Designing an antibody Fv against a deaminase

A glutamate on a surface loop marked this site on the target, a deaminase. In the starting model, a lysine, an aspartate and a phenylalanine of the antibody Fv all lay around it. Neither the structures nor the effects on binding were measured; both came from computational prediction.

Target sequence: MLKIVSTNQAPQAIGPYSQAICVNGMVYTSGQIGLTPSGEMVQGIEAQTRQVLENLKAILKNAGSGFDKVVKTTIFLSDMDNFGIVNGIYAEFFGEHKPARSTVAVKSLPKEALVEIECIALSN

Starting Fv: VH: QVQLVQSGAEVKKPGSSVKVSCKASGYKFIIAHTSWVRQAPGQGLEYLGYIDWWEEAANYNDKFKGRVTITADKSTSTAYMELSSLRSEDTAVYYCARRSIKEEPFGLDVWGQGTMVTVSS VL: DVVMTQSPLSLPVTLGQPASISCRSSQSLLESNGDNLLYWFQQRPGQSPRRLIYKASNRDSGVPDRFSGSGSGTDFTLKISRVEAEDVGVYYCMQAFQTPYTFGQGTKLEIK

Backbone model:
């Protein structure tokens, strides 16, 4: 049985997707971009990365999970030159936990975002 | 120059529908929402809903769900609001308004000129 | 739906005197990032609404500095330090914390 994850502490999912889906003890999040819960894009790569991770934190919490339960991350960048900044902030949020990770640069991201991150995590 | 230009006034019979257009210019509409708000004569403002241009998906005030359809045409930079099963109490000025998601200031910062819709027998 | 309550609904003011309009929401409009998602609009007779104040206290470009907004959470105030003839119209608060966005009833400002 699929469980739809929804929280007002992260950007509302408007469109044909969910903030996350829980199934078989796992959480699969949609990719998050640097939108505040009210839907405003924060400015600059550092602010966007922090907002992305705050959004993921809220979604994981609502799903009975947390950063310490993340098994895989995928990071999408508009420009690989931003990797150092993104990686530094990423390390702050994950602390000692080191999920499997992919990082790629793409031609463009939704709404001209600079960074997008998705997670797969264990659910409680 | 940022502008929202709406279609002209309409007179409609009860039970019919109306479709109001709102053409955007002077900004990147794909990084914004277009909202629709109405105002009955001598009354306050009432929110109908909005469209997210990127997702091409609309969100509606439940009060109007089932009668209102909000769409967008990216090729002409034009949003549309269609209200069906019209009643006399739907007589109002209908406004479109921009909500930018990337540029300050946010939240209904630019309004169209309004479109008067009169529903009478 | 978030209920927005304005007072007064009618506000006759003598030219050059201050005016104050209150707006109360049925729930907090304070977002986790510290923003209050409360907006003030002016509608002059026969015109479209014009935004005056965004996020409770920030004046839009081109809005005279005699307009100021304040408040947080559930209680907000729009002040006009010295009312001018051009300020006649109806003033609305609006919340954008959650959809549907909702407006106060409006405050009609008139010159005595």
């Amino acid at each position: 049985m699929l469980k739809i994850v929804s929280t007002n502490q992260a950007p509302q999912a408007i469109g044909p997707y969910s903030q996350a889906i829980c199934v078989n003890g796992m959480v699969y999040t949609s990719g998050q971009i640097g939108l505040t819960p009210s839907g405003e894009m924060v400015q600059g790569i550092e602010a966007q990365t922090r907002q992305v991770l705050e959004n993921l934190k809220a979604i994981l919490k609502n799903a009975g999970s947390g950063f310490d339960k993340v098994v895989k991350t995928t990071i999408f960048l508009s420009d690989m030159d931003n990797f150092g900044i993104v990686n530094g902030i990423y390390a702050e949020f994950f602390g000692e936990h080191k999920p499997a990770r992919s990082t790629v640069a793409v031609k463009s991201l939704p709404k001209e975002a600079l960074v997008e991150i998705e997670c797969i995590a264990l659910s409680n | 120059q940022v502008q929202l230009v709406q279609s002209g006034a309409e007179v409609k019979k009860p039970g019919s529908s109306v479709k109001v257009s709102c053409k955007a210019s002077g900004y990147k509409f794909i990084i914004a929402h277009t909202s629709w708000v109405r105002q009955a004569p001598g009354q306050g403002l009432e929110y109908l809903g909005y469209i997210d241009w990127w997702e091409e998906a609309a969100n509606y005030n439940d009060k109007f769900k089932g009668r209102v359809t909000i769409t967008a045409d990216k090729s002409t930079s034009t949003a549309y609001m269609e209200l069906s099963s019209l009643r006399s109490e739907d007589t109002a000025v209908y406004y479109c308004a921009r909500r930018s998601i990337k540029e300050e200031p946010f939240g209904l910062d630019v309004w169209g000129q309004g479109t008067m819709v009169t529903v009478s027998s | 739906d978030v209920v927005m309550t304005q007072s007064p609904l009618s506000l006759p003011v003598t030219l050059g005197q201050p005016a104050s309009i209150s707006c109360r929401s049925s729930q907090s409009l304070l977002e986790s990032n510290g923003d209050n998602l409360l907006y003030w609009f002016q509608q002059r007779p026969g015109q479209s609404p014009r935004r005056l104040i965004y996020k409770a206290s920030n004046r839009d470009s081109g809005v005279p500095d005699r307009f100021s907004g304040s408040g947080s959470g559930t209680d907000f105030t729009l002040k006009i330090s010295r009312v001018e003839a051009e300020d006649v119209g109806v003033y609305y608060c609006m919340q954008a914390f959650q959809t549907p966005y909702t407006f106060g009833q409006g405050t009609k400002l008139e010159i005595k």

Antibody residues carry H: for the heavy chain or L: for the light chain and are numbered sequentially along each. Residues without a prefix belong to the target. Each round mutated the incumbent, the best design so far.

1. H:His33Gln changed a residue with no stable target contact, and L:Asp35Asn changed one lying near the like-charged Glu40. The pair was predicted to be harmless but brought no gain, and the incumbent stayed. Neither new residue held a contact, so removing the apparent repulsion gave no net benefit here.

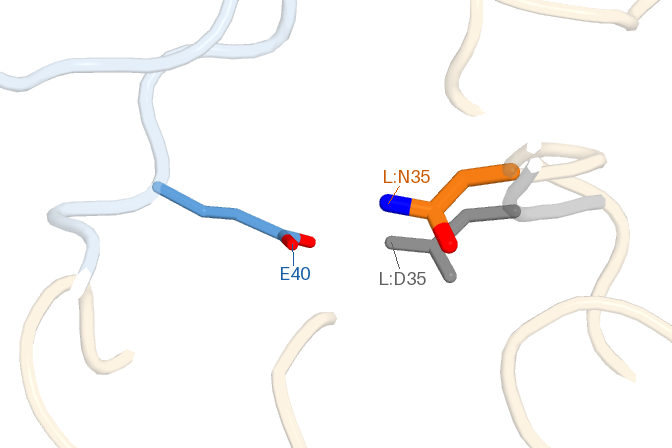
L:Asp35Asn is shown beside Glu40, with the old side chain gray, the new one orange and the target blue. In every panel, a dashed line is a polar contact in that particular model; a bond that most other predictions lack is treated as absent in the text.

2. H:Arg99Gly and L:Glu31Pro replaced two residues hydrogen-bonded to Ser38. Computed binding went down. The complex could not be modelled reliably; flexible glycine or rigid proline may have disturbed a binding loop.

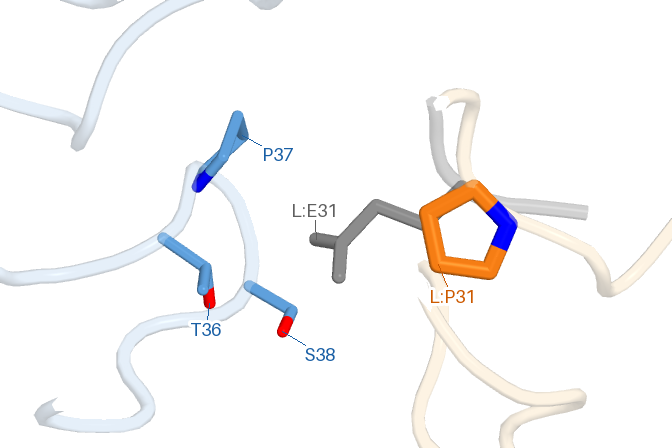
L:Glu31Pro is shown with Thr36, Pro37 and Ser38.

3. H:Tyr50Leu, L:Asn33His and L:Asp35Asn altered residues that, respectively, rested against Ile14, grazed Thr36 and lay near Glu40. Computed binding was about level, and nothing was kept. The histidine hydrogen-bonded to Gln51 and the charge conflict disappeared, but leucine only brushed Ile14 and L:Glu31 lost a bond to Ser38. Gains and losses may have cancelled.

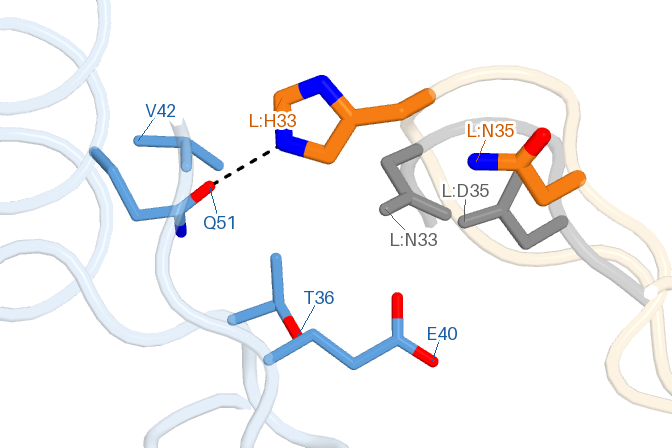
L:Asn33His and L:Asp35Asn are shown with Thr36, Glu40, Val42 and Gln51.

4. H:Ala58Leu enlarged a CDR-H2 residue that just reached Ile14. It was predicted to be very harmful. No dependable binding geometry emerged, suggesting too little room for leucine here.

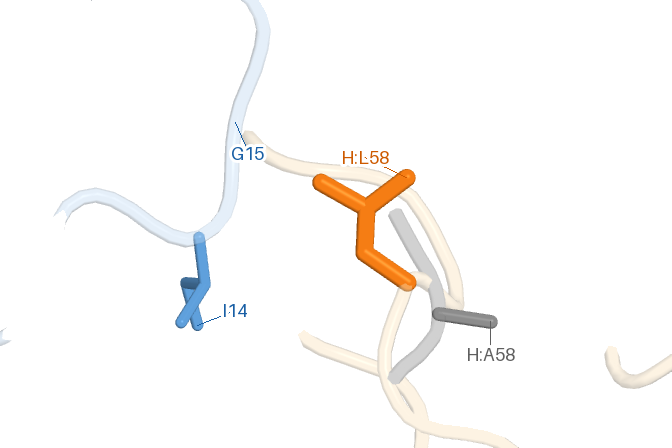
H:Ala58Leu is shown beside Ile14 and Gly15.

5. H:Tyr50His changed the ring lying against Ile14, and L:Asn33Tyr the residue skimming Thr36. The variant was far inferior by the score. Its placement was uncertain, leaving no contacts to explain the drop or to separate the mutations.

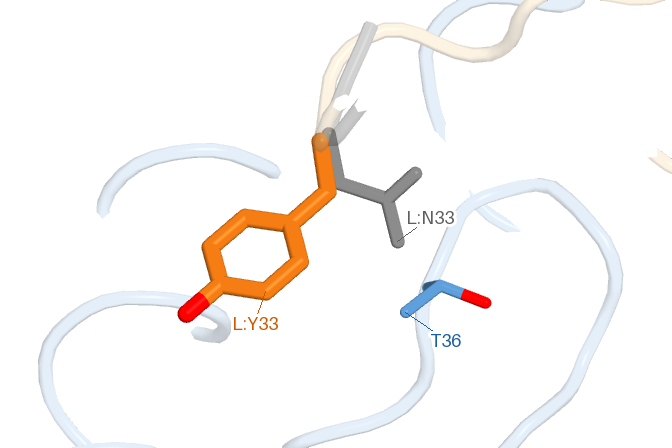
L:Asn33Tyr is laid onto the earlier design's pose beside Thr36.

6. H:His33Gln, at a position without lasting contacts, joined H:Tyr50Leu beside Ile14 and L:Asn33His beside Thr36. Computed binding went up, and all three entered the incumbent. Both heavy-chain residues lightly touched Ile14, while L:His33 leaned on Gln51 and hydrogen-bonded to it. A polar ring suits a glutamine amide and may have helped, although no mutation was tested alone.

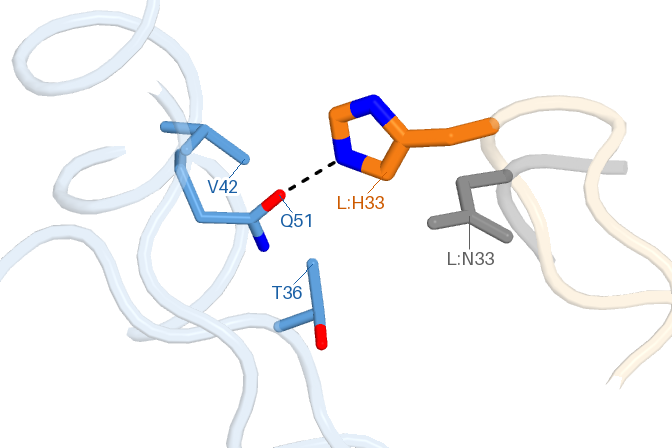
L:Asn33His is shown with Thr36, Val42 and Gln51.

7. H:Asp52Tyr replaced the salt-bridge partner of Lys111, H:Phe106Lys the ring against Glu40, and L:Thr99His a residue grazing Gln12. The set was computed to be strongly unfavorable. No reliable complex resulted. Losing the charge pair or the aromatic packing was a plausible cause.

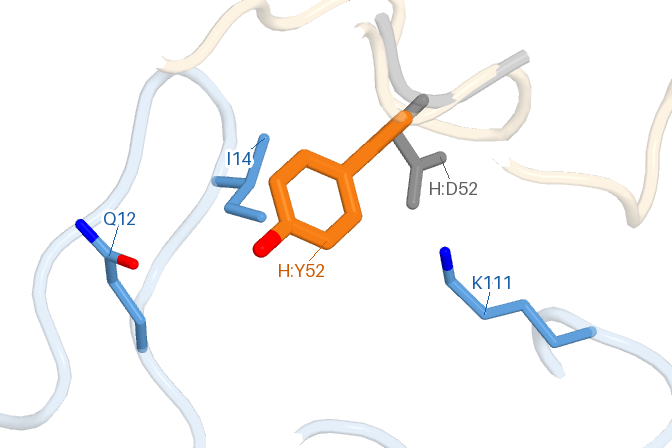
H:Asp52Tyr is overlaid on the earlier design's pose with Gln12, Ile14 and Lys111.

8. H:Gln33Leu changed a residue in marginal contact with Ile14. It was expected to hurt. Leucine made no persistent contact, and so small a change at the interface did not readily explain the decline.

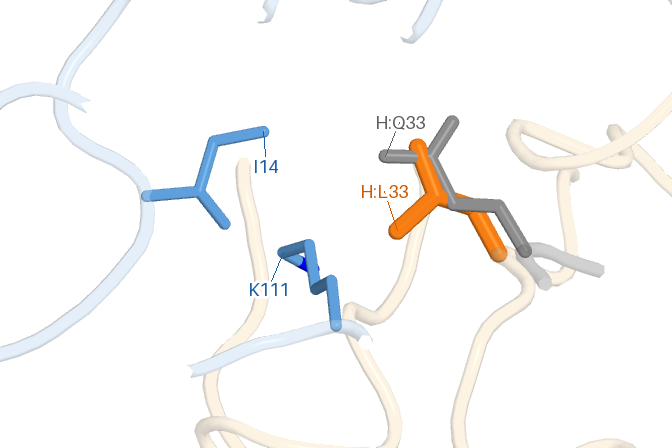
H:Gln33Leu is shown with Ile14 and Lys111.

9. H:Arg99Phe replaced the CDR-H3 arginine bonded to the Ser38 backbone. Computed binding went down sharply. The antibody could not be placed with confidence, perhaps because a rigid, nonpolar ring fitted poorly beside this polar loop.

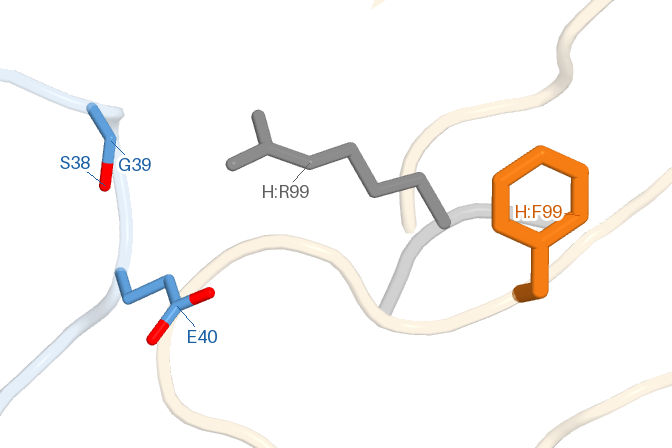
H:Arg99Phe is laid onto the earlier design's pose beside Ser38, Gly39 and Glu40.

10. H:Arg99Ser shortened the same partner of Ser38, while L:Thr99Arg lengthened the residue just reaching Gln12. The result was inferior by the score. Serine held no contact, but L:Arg99 hydrogen-bonded to Gln12, and packing appeared elsewhere against Ile14, Ser38 and Met41. Added contacts thus did not guarantee improvement, and the cause stayed unresolved.

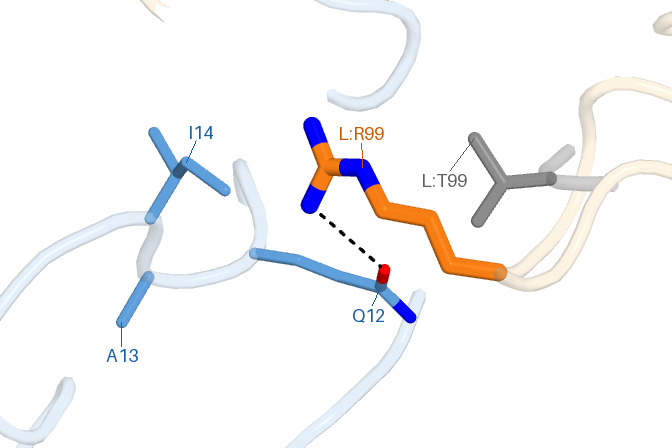
L:Thr99Arg is shown with Gln12, Ala13 and Ile14.

11. H:Ala32Asp changed a residue with no regular contact, and H:Arg99Asn again replaced the arginine bonded to Ser38. The pair was predicted to be helpful and was carried forward. Neither new residue engaged the target steadily, but H:Phe106 now also covered Ser38 and Gly39, and L:Glu31 met Pro37. Either mutation may have acted indirectly, letting neighboring residues settle against the target.

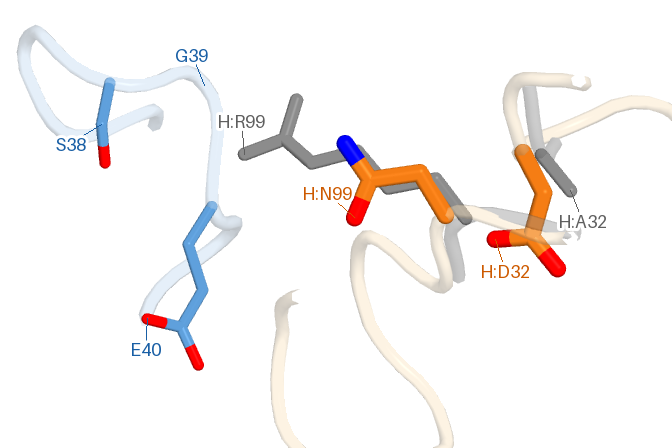
H:Arg99Asn and H:Ala32Asp are shown with Ser38, Gly39 and Glu40.

12. H:Leu50Tyr reverted the residue brushing Ile14, and L:His33Asn the one contacting Thr36 and Gln51. L:Glu31Asp shortened a partner of Pro37 and Ser38. Computed binding hardly moved, so the incumbent remained. Tyrosine regained packing with Ile14 and asparagine kept the Gln51 bond, whereas L:Asp31 lost contact. These and other shifts may have offset one another.

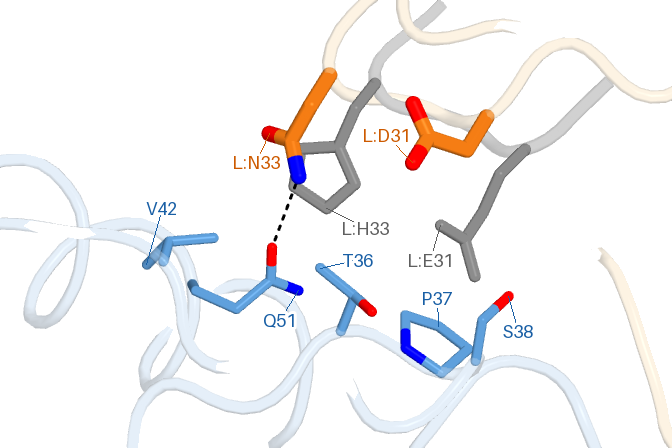
L:His33Asn and L:Glu31Asp are shown with Thr36, Pro37, Ser38, Val42 and Gln51.

13. L:Lys55Thr replaced the CDR-L2 lysine that formed a salt bridge with Glu40. It was computed to be unfavorable. Short, neutral threonine made no stable contact, which suggested that the charge pair had contributed.

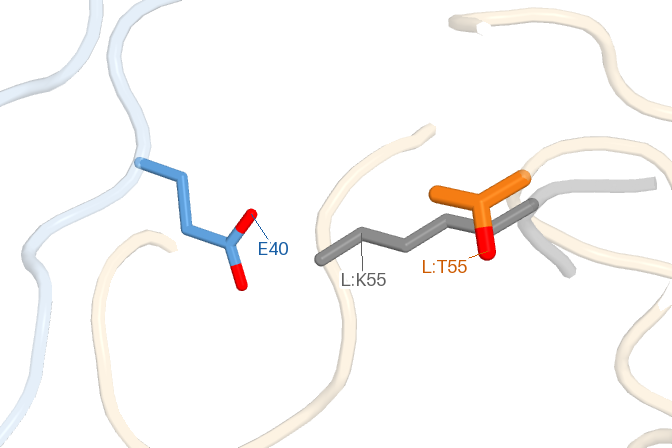
L:Lys55Thr is shown beside Glu40.

14. H:Phe106Gly removed the ring spanning Ser38 to Glu40, L:Lys55Tyr replaced the charged partner of Glu40, and L:Phe97Tyr altered a residue skimming Ser38. Together they were expected to hurt greatly. The glycine backbone and L:Tyr55 both hydrogen-bonded to Glu40, with that tyrosine also lying against it, and L:Tyr97 grazed Gln9 and Ser38. These contacts probably could not replace the lost ring and salt bridge.

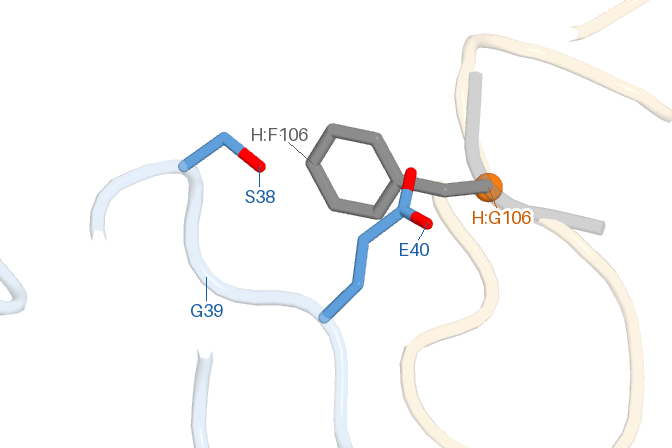
H:Phe106Gly is shown with Ser38, Gly39 and Glu40.

15. L:Asp35Asn, now alone, neutralized the carboxylate near Glu40. The variant was superior by the score and became the incumbent. Asparagine held no contact itself, but H:Asn59 met Ile14 and the L:Phe97 backbone bonded to Ser38. Meanwhile, L:Glu31 released Pro37 and Ser38, and H:Glu103 approached Glu112. Relief of repulsion at Glu40 was the likely benefit, though rounds 1 and 3 suggested that the net effect depended on the surrounding sequence.

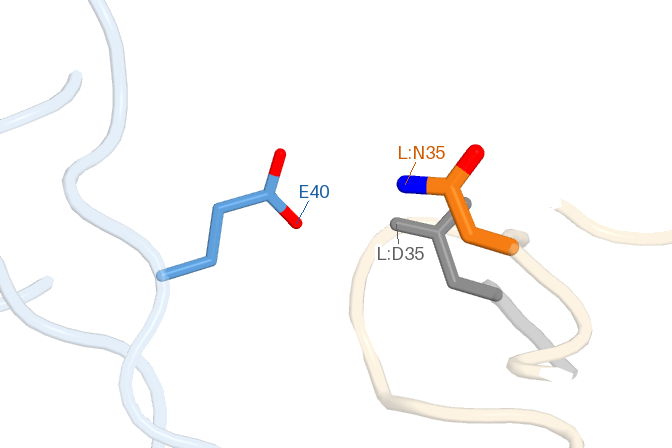
L:Asp35Asn is shown beside Glu40.

16. H:Ala57Thr changed a residue resting on Ile14, and L:His33Thr one that lay against Val42 and bonded to Gln51. The pair was predicted to be harmful. The threonines contacted Gly15 and Thr36, respectively, and H:Asn59 left Ile14. Poorer coverage of Ile14 or loss of the histidine's contacts could have been responsible.

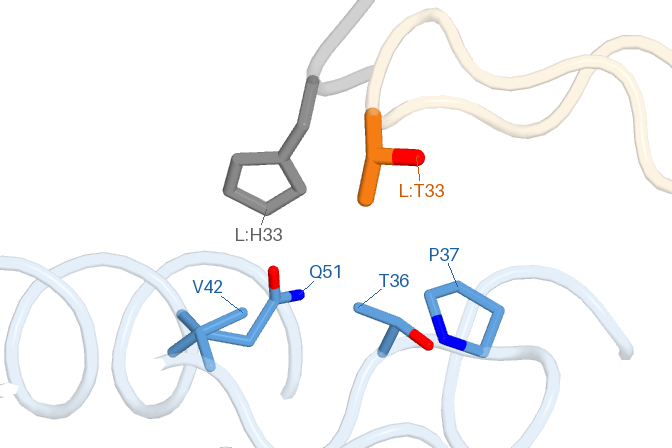
L:His33Thr is shown with Thr36, Pro37, Val42 and Gln51.

17. H:Glu103Lys reversed a negative charge near Glu112, and H:Phe106Ile replaced the ring covering Ser38 to Glu40. Computed binding went down. Lysine found no steady partner, and isoleucine reached only Glu40. Reduced packing may have outweighed any electrostatic relief.

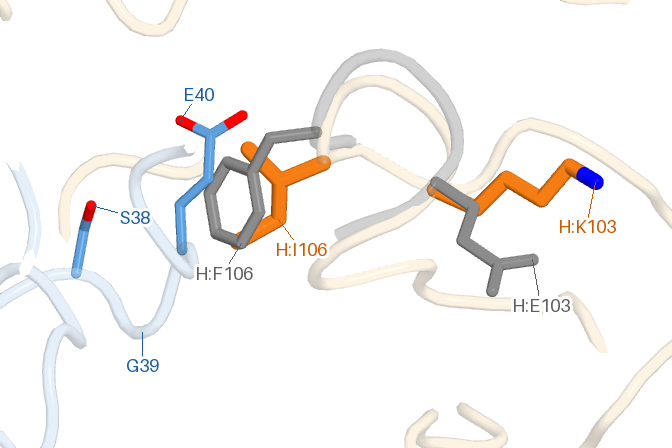
H:Phe106Ile and H:Glu103Lys are shown with Ser38, Gly39 and Glu40.

The best design came from round 15. It was far superior to the start by the score, and its interface was predicted with confidence. It carried H:Ala32Asp, H:His33Gln, H:Tyr50Leu, H:Arg99Asn, L:Asn33His and L:Asp35Asn.

Final Fv: VH: QVQLVQSGAEVKKPGSSVKVSCKASGYKFIIDQTSWVRQAPGQGLEYLGLIDWWEEAANYNDKFKGRVTITADKSTSTAYMELSSLRSEDTAVYYCARNSIKEEPFGLDVWGQGTMVTVSS VL: DVVMTQSPLSLPVTLGQPASISCRSSQSLLESHGNNLLYWFQQRPGQSPRRLIYKASNRDSGVPDRFSGSGSGTDFTLKISRVEAEDVGVYYCMQAFQTPYTFGQGTKLEIK

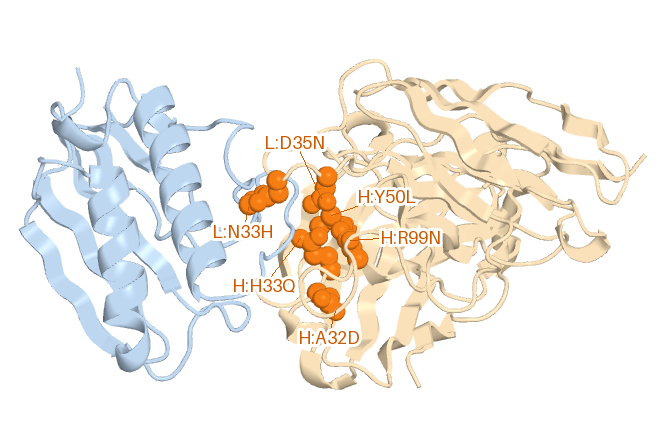
The final complex is shown with the target pale blue, the binder pale orange and the side chains that differ from the start as orange spheres.

The predictions favored a binder organized around Glu40, with a positive partner at L:Lys55, a neutral neighbor at L:Asn35 and a broad aromatic ring at H:Phe106 across Ser38 to Glu40. Single mutations supported the first two, while the ring was changed only in combinations. Compact, polar H:Asn99 and a hydrogen-bonding partner for Gln51 at L:His33 also belonged to favorable combinations.

Elsewhere, the modelled interface paired acidic H:Asp52 with Lys111 and basic H:Lys28 with Glu112. H:Trp54 lay against Pro110 and Lys111, H:Ala57 and H:Asn59 covered Ile14, and the backbones of H:Ile101 and H:Lys102 bonded to Met41 and Gln43. None of these was tested individually.

The predictions argued against leucine in place of small H:Ala58 or polar H:Gln33, against phenylalanine at the position of H:Asn99, and against taking the lysine away from Glu40 or leaving an aspartate beside it.